# Nanobody variants against a plasmid stabilization protein

An isoleucine on a helix of the target, a plasmid stabilization system protein from Pseudomonadota, sat amid side chains from the starting nanobody's CDR1 and CDR3. Around it lay small alanines and several acidic residues. All structures and binding effects here were computed rather than measured, and they may be mistaken.

Target sequence: MTRVRILEQAAEEAIEAAAWYECERPGLGAEFAQAIEAALDLLEEEIVPLTNLPGQAGREGAKRLVLSRFPYDIIVRQQPEELIVIAVAHHSRRPGYWRKRLRT

Starting nanobody: QVQLQESGGGLVQAGGSLRLSCAASGSISSINRMGWYRQAPGKEREFVAAIYKSGSIDYRDSVKGRFTISRDNAKNTVYLQMNSLKPEDTAVYYCAAVTFKDDAVKWYWGQGTQVTVSS

In silico complex, binder last:
Amino acid sequence: MTRVRILEQAAEEAIEAAAWYECERPGLGAEFAQAIEAALDLLEEEIVPLTNLPGQAGREGAKRLVLSRFPYDIIVRQQPEELIVIAVAHHSRRPGYWRKRLRT
Amino acid sequence: QVQLQESGGGLVQAGGSLRLSCAASGSISSINRMGWYRQAPGKEREFVAAIYKSGSIDYRDSVKGRFTISRDNAKNTVYLQMNSLKPEDTAVYYCAAVTFKDDAVKWYWGQGTQVTVSS
């Protein structure tokens, strides 16, 4: 198992998405929140294939997990002893908008 | 771990105003979003307004321009100023808070306060 930590910016993105889905249908926000929690558990257990990102982002440990059933990616920064969730990114967002979070 | 207490509901004539308050207590440092939802008899609960920790604000389209959400961080209280009220605004109004702690997004709800707008 590995430690998984989440940046405040990524947590806020998850909350915004859950709130948006709750507006679409009562209870859907809770379903999204469960999907996020399940994805983080899979990251801790190291049993999900993560996609390395190309270029400098990949060399700095950036990896991606596609969220099931929702059009979101979980972007993580790989560190020696932990994974850091740096973004909960809707597929429609500009690719790599989170890149500066790799250094902060 | 978060408790929410609404106040300010009541009976008001159409065209009138009310101000709702929601005081948060408990593990309030983890709150990322606070807002208001409402439920009229026989209808599904619907979003009204919300304010994020960042200061960003969202409104339901049908209340935009009539309702204003605001926050007093010193009192951990969120307000909903409701102006130009219509009979269609009649509902139980619920305060909601959303946290992200321990890898989980969690929702907390108040008990609700009745708003009745008579014509």

Numbering runs sequentially along each chain, without an antibody scheme. Each change was made to the working design, meaning the best binder up to that point.

## Trial 1: N32→I

The binder's N32, in CDR1, rested against that isoleucine, target I15. The change sharply decreased predicted affinity and was dropped. No reliable bound arrangement emerged, so contacts could not explain the loss.

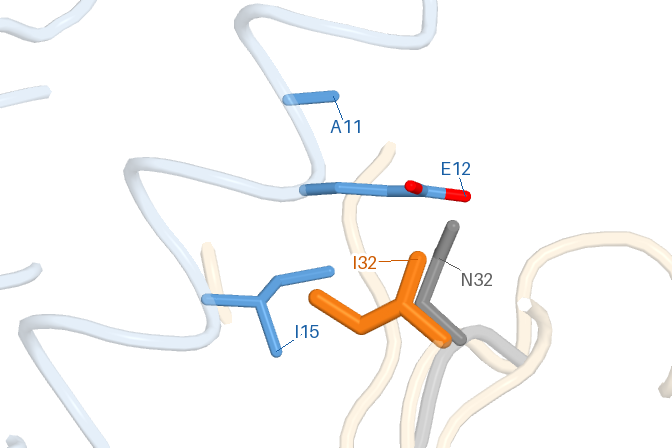
N32→I overlaid on the earlier pose, with the old side chain gray, the new one orange and target A11, E12 and I15 blue. Throughout, dashed lines are the polar contacts of just the one model drawn; the text follows the consensus of the predictions, so the two can differ.

## Trial 2: Y52→F

Y52 in CDR2 lay against target E16. With phenylalanine, the binder was predicted to bind far less readily, so tyrosine stayed. The variant could not be placed with confidence; the missing hydroxyl may have suited this acidic surface.

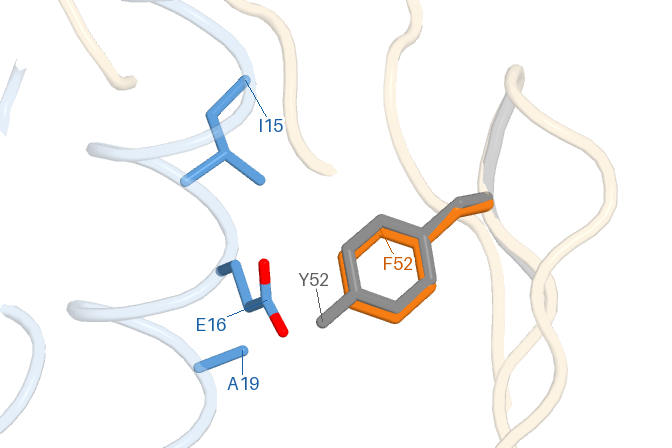
Y52→F overlaid on the earlier pose, near target I15, E16 and A19.

## Trial 3: V105→M

V105 in CDR3 touched target I15 and A33. Predicted binding went up, and methionine was kept. It added target A14 and A18, suggesting that a longer, flexible chain better filled the space between the helices. Elsewhere, binder Y52 and S54 reached target E12, while binder R33 lost target A19.

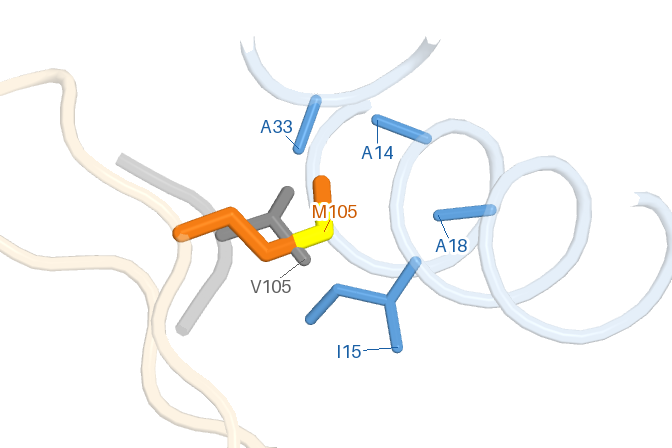
V105→M among target A14, I15, A18 and A33.

## Trial 4: R33→Y

The binder's R33 now touched only target I15. Judged against the working design, the tyrosine variant's modelled hold was firmer, and it was carried forward. The ring covered both I15 and A19, probably suiting that nonpolar patch better than a charged chain. Binder M105 also reached target I36, although the contacts with target E12 disappeared.

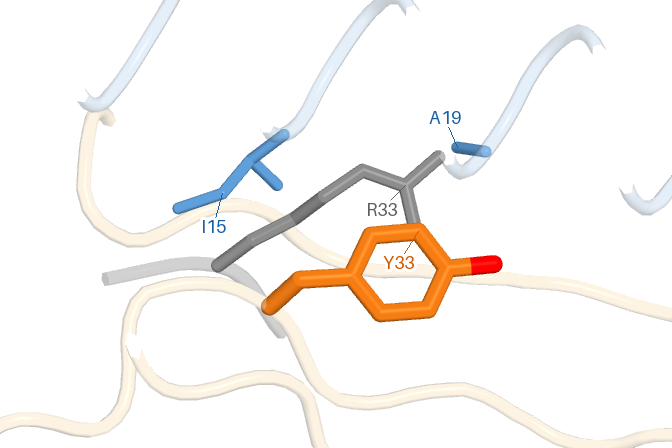
R33→Y beside target I15 and A19.

## Trial 5: W107→F

W107 in CDR3 lay across target A18, E22, G29 and A30 and hydrogen-bonded to the G29 backbone. The change greatly reduced predicted affinity and was set aside. The smaller ring lost A30 and could not donate the bond, and binder R45 lost its salt bridge to target E22. This shallow surface seemed to need the broader indole.

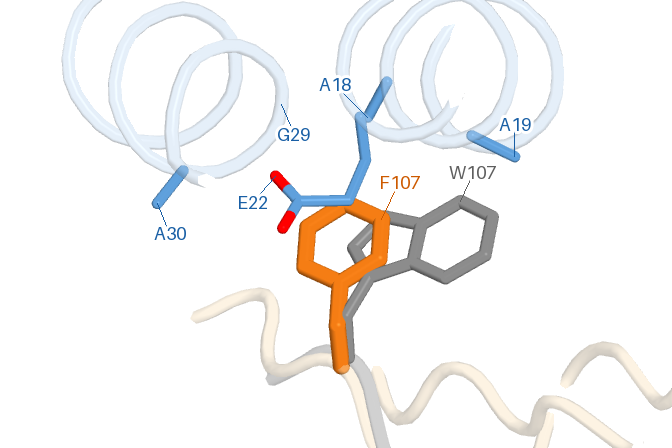
W107→F near target A18, E22, G29 and A30, with the old binder overlaid on the new pose.

## Trial 6: M105→F

The binder's M105 sat among target A14, I15, A33 and I36. Carrying phenylalanine, the binder was expected to bind about as before, and methionine remained. The new residue added target A18, F32 and E37, with a backbone hydrogen bond to E37. The cost of accommodating a rigid ring may have offset these contacts.

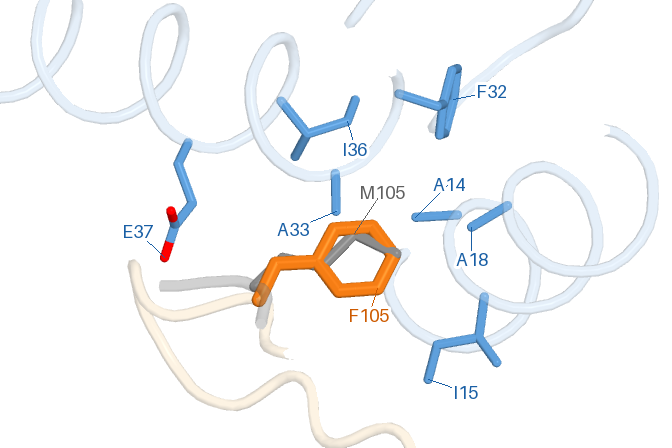
M105→F among target A14, I15, A18, F32, A33, I36 and E37.

## Trial 7: D103→E

D103 in CDR3 touched target L40, near the like charges of target D41 and E44. Computed binding went down, so aspartate stayed. Glutamate added contact with target V4 and E44, possibly pushing its negative charge further into an acidic patch. Binder W107 also lost target A30.

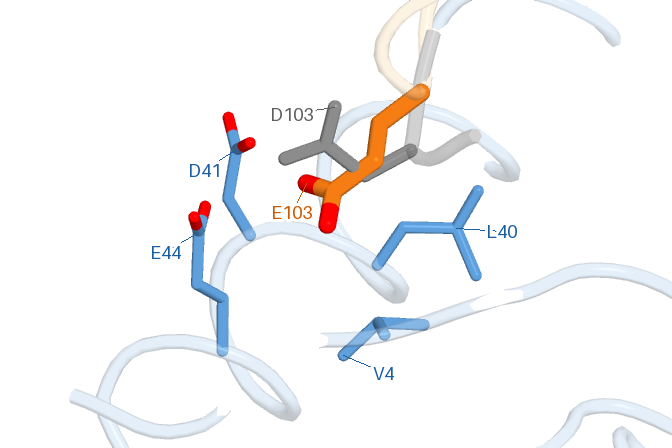
D103→E near target V4, L40, D41 and E44.

## Trial 8: A104→S

A104 in CDR3 only grazed target E37 and L40. The serine variant's predicted hold was firmer, and it became the working design. Serine formed a hydrogen bond to E37, the likely source of the gain, since a hydroxyl can partner a carboxylate while adding little bulk.

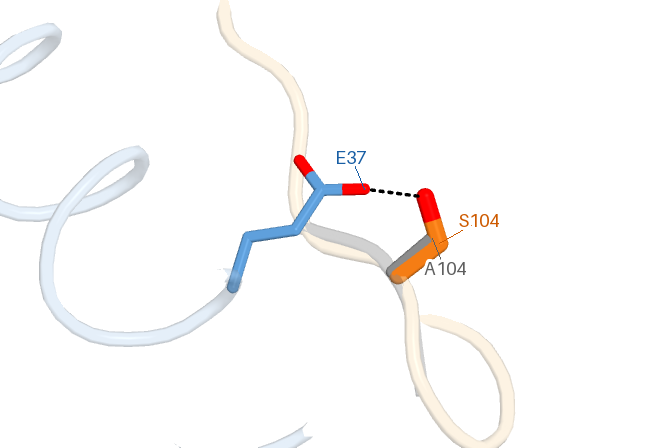
A104→S beside target E37.

## Trial 9: D103→L

The binder's D103 still lay near the acidic target residues D41 and E44. The change to leucine decreased predicted affinity and was not kept. Leucine met target V4, L40 and E44, while binder W107 again lost target A30. Since both charged and neutral replacements fared worse, extra bulk may have mattered more than charge.

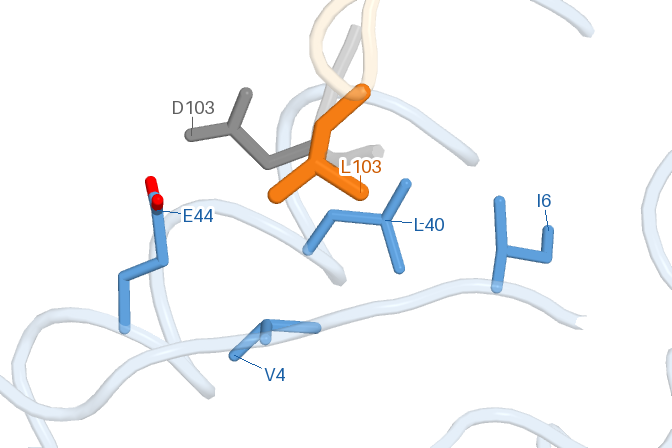
D103→L near target V4, I6, L40 and E44.

## Trial 10: W107→F

With S104 in place, the binder's W107 covered target A18, A19, E22, G29 and A30. Given phenylalanine, the binder was again predicted to bind far less readily, and tryptophan stayed. This time there was no dependable pose to inspect, though the result agreed with a need for the larger ring.

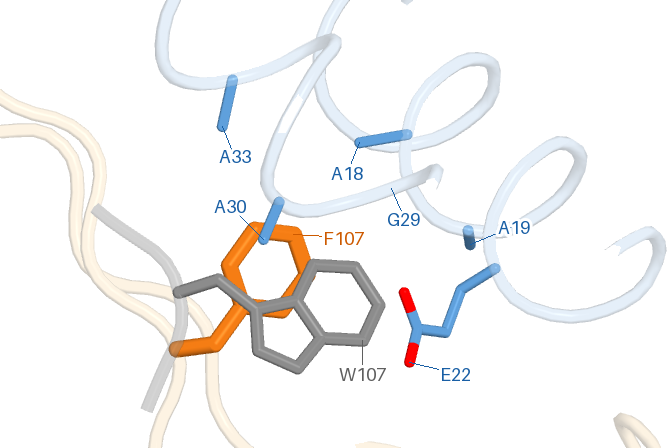
W107→F near target A18, A19, E22, G29, A30 and A33.

## Trial 11: M105→L

The binder's M105 bridged target A14 and I15 on one helix and A33 and I36 on the other. Predicted binding fell steeply, and leucine was discarded. It missed I36, and binder W107 came away from target G29 and A30. The shorter, branched chain may have seated the loop differently.

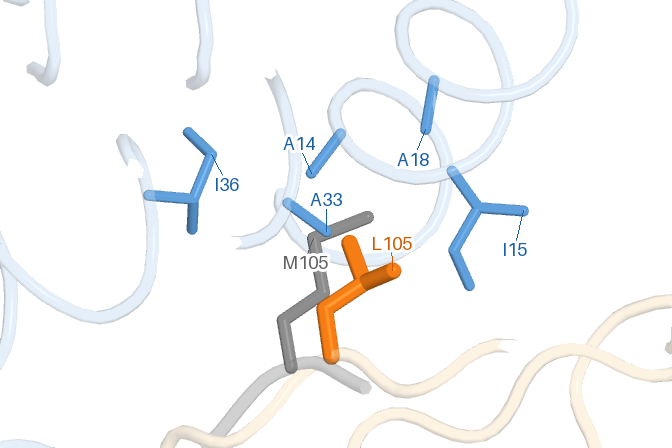
M105→L among target A14, I15, A18, A33 and I36.

## Trial 12: K106→H

K106 in CDR3 formed a salt bridge with target E37. Against the working design, the histidine variant's modelled hold was much looser, so lysine remained. Histidine, shorter and mostly neutral, found no consistent partner, while binder M105 lost target I36 and binder W107 lost target G29 and A30. The bridge probably helped anchor both neighbours.

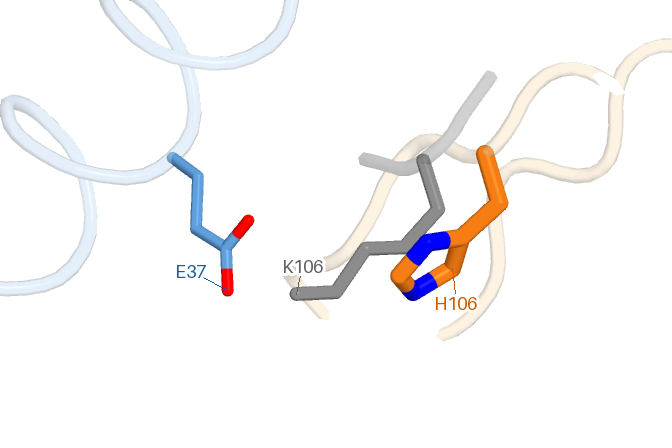
K106→H beside target E37.

## Trial 13: Y33→L

The binder's Y33 spanned target I15 and A19. The change cut predicted affinity severely and was dropped. Leucine reached only I15, and binder R45 lost its contacts with target E22 and P26. Hydrophobicity without tyrosine's reach was apparently insufficient.

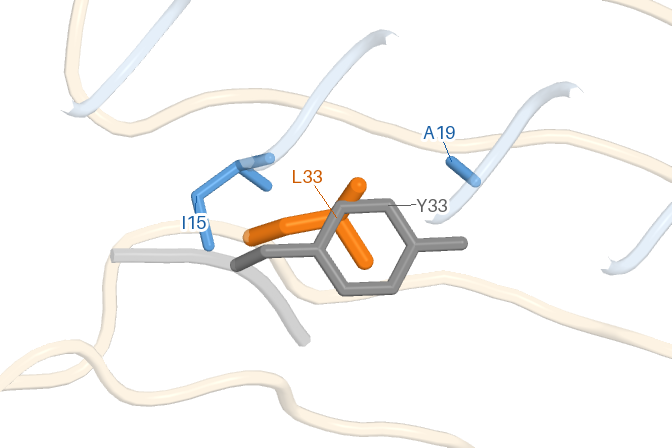
Y33→L beside target I15 and A19.

## Trial 14: D102→L

D102 in CDR3 brushed the target's strand residues V4, R5 and I6, along with L40. With leucine, the binder was expected to bind less readily, so aspartate stayed. Leucine merely skimmed V4 and I6. It may have given up an attraction to the positive R5 without burying itself in return.

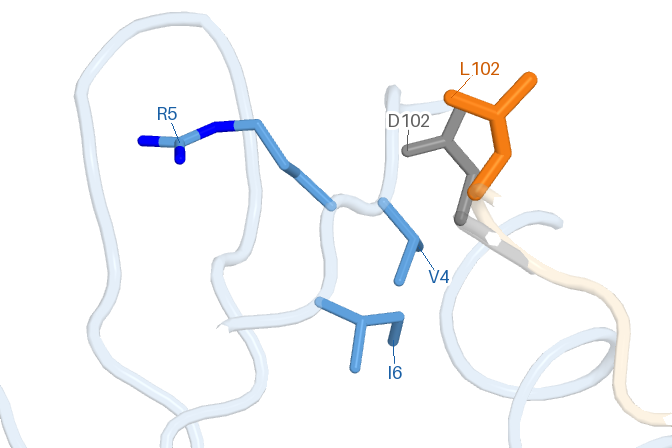
D102→L near target V4, R5 and I6.

## Trial 15: M105→W

The binder's M105 occupied the space bounded by target A14, I15, A33 and I36. Computed binding dropped sharply, and tryptophan was rejected. No trustworthy pose resulted, but the indole was plausibly too large for a space that had accepted phenylalanine.

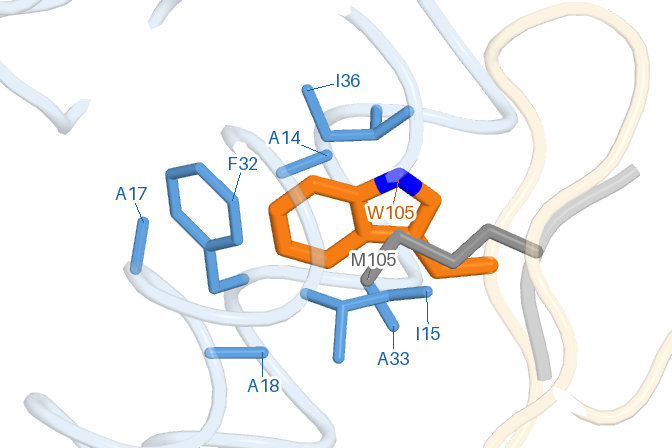
M105→W overlaid on the earlier pose, among target A14, I15, A17, A18, F32, A33 and I36.

## Trial 16: M105→V

This change restored the starting valine where binder M105 touched target A14, I15, A33 and I36. The predicted hold was far looser than the working design's, and methionine stayed. The variant's placement was uncertain, but the direction matched trial 3 and suggested that valine was too short.

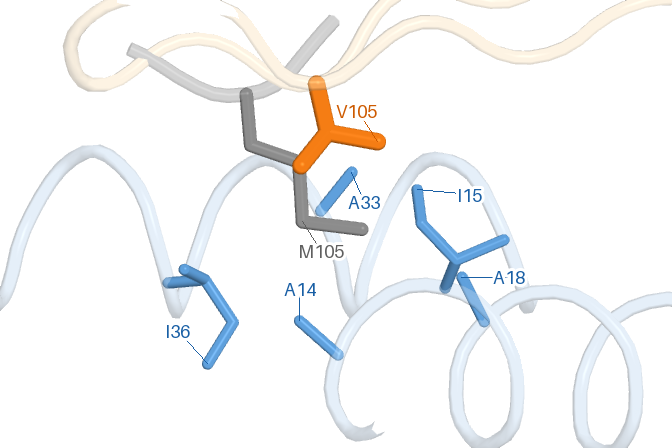
M105→V among target A14, I15, A18, A33 and I36.

## Trial 17: F100→I

F100 in CDR3 contacted target I6, A11, A14, I15, I36 and L40. The change increased predicted affinity and was adopted. Isoleucine retained only I6, A11 and I15, so the contacts did not explain the gain. A smaller hydrophobic side chain may have fitted with less strain.

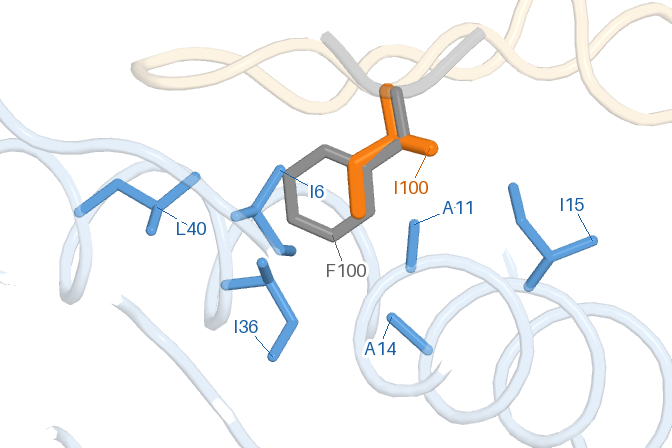
F100→I among target I6, A11, A14, I15, I36 and L40.

## Trial 18: Y33→W

The binder's Y33 still lay over target I15 and A19. With tryptophan, the binder was predicted to bind much less readily, and tyrosine was retained. The larger ring touched only I15. Binder Y37 gained a hydrogen bond to the target's A19 backbone, but binder R45 and W107 lost target P26 and G29 respectively, suggesting that the bulk shifted the interface.

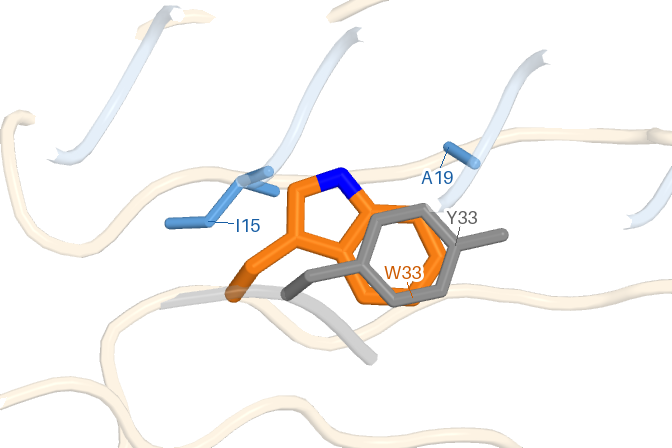
Y33→W beside target I15 and A19.

## The resulting design and the target's preferences

The best design carried R33→Y + F100→I + A104→S + V105→M. Its predicted binding was far better than the start's, and its interface was modelled with confidence.

Final sequence: QVQLQESGGGLVQAGGSLRLSCAASGSISSINYMGWYRQAPGKEREFVAAIYKSGSIDYRDSVKGRFTISRDNAKNTVYLQMNSLKPEDTAVYYCAAVTIKDDSMKWYWGQGTQVTVSS

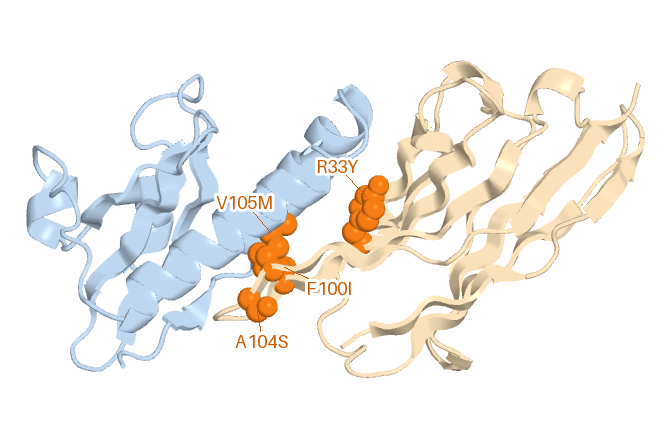
The final complex, with the target pale blue, the binder pale orange and the side chains changed by R33→Y + F100→I + A104→S + V105→M as orange spheres.

The predictions favored closely sized side chains around target I15. On the binder, that meant tyrosine at 33 to reach target A19, isoleucine over phenylalanine at 100, and methionine or phenylalanine at 105 between the helices. Tryptophan at 107 extended the cover toward target G29 and A30. The target's acids suited polar partners: binder S104 and K106 for E37, and the framework's R45, itself never varied, for E22.

The predictions also favored retaining the binder's N32, Y52, D102 and D103, where more hydrophobic replacements all fared worse, as did glutamate at 103. They weighed against leucine or tryptophan at 33, valine, leucine or tryptophan at 105, histidine at 106 and phenylalanine at 107. On this target, predicted binding appeared to depend more on a side chain's fit than on how much it touched.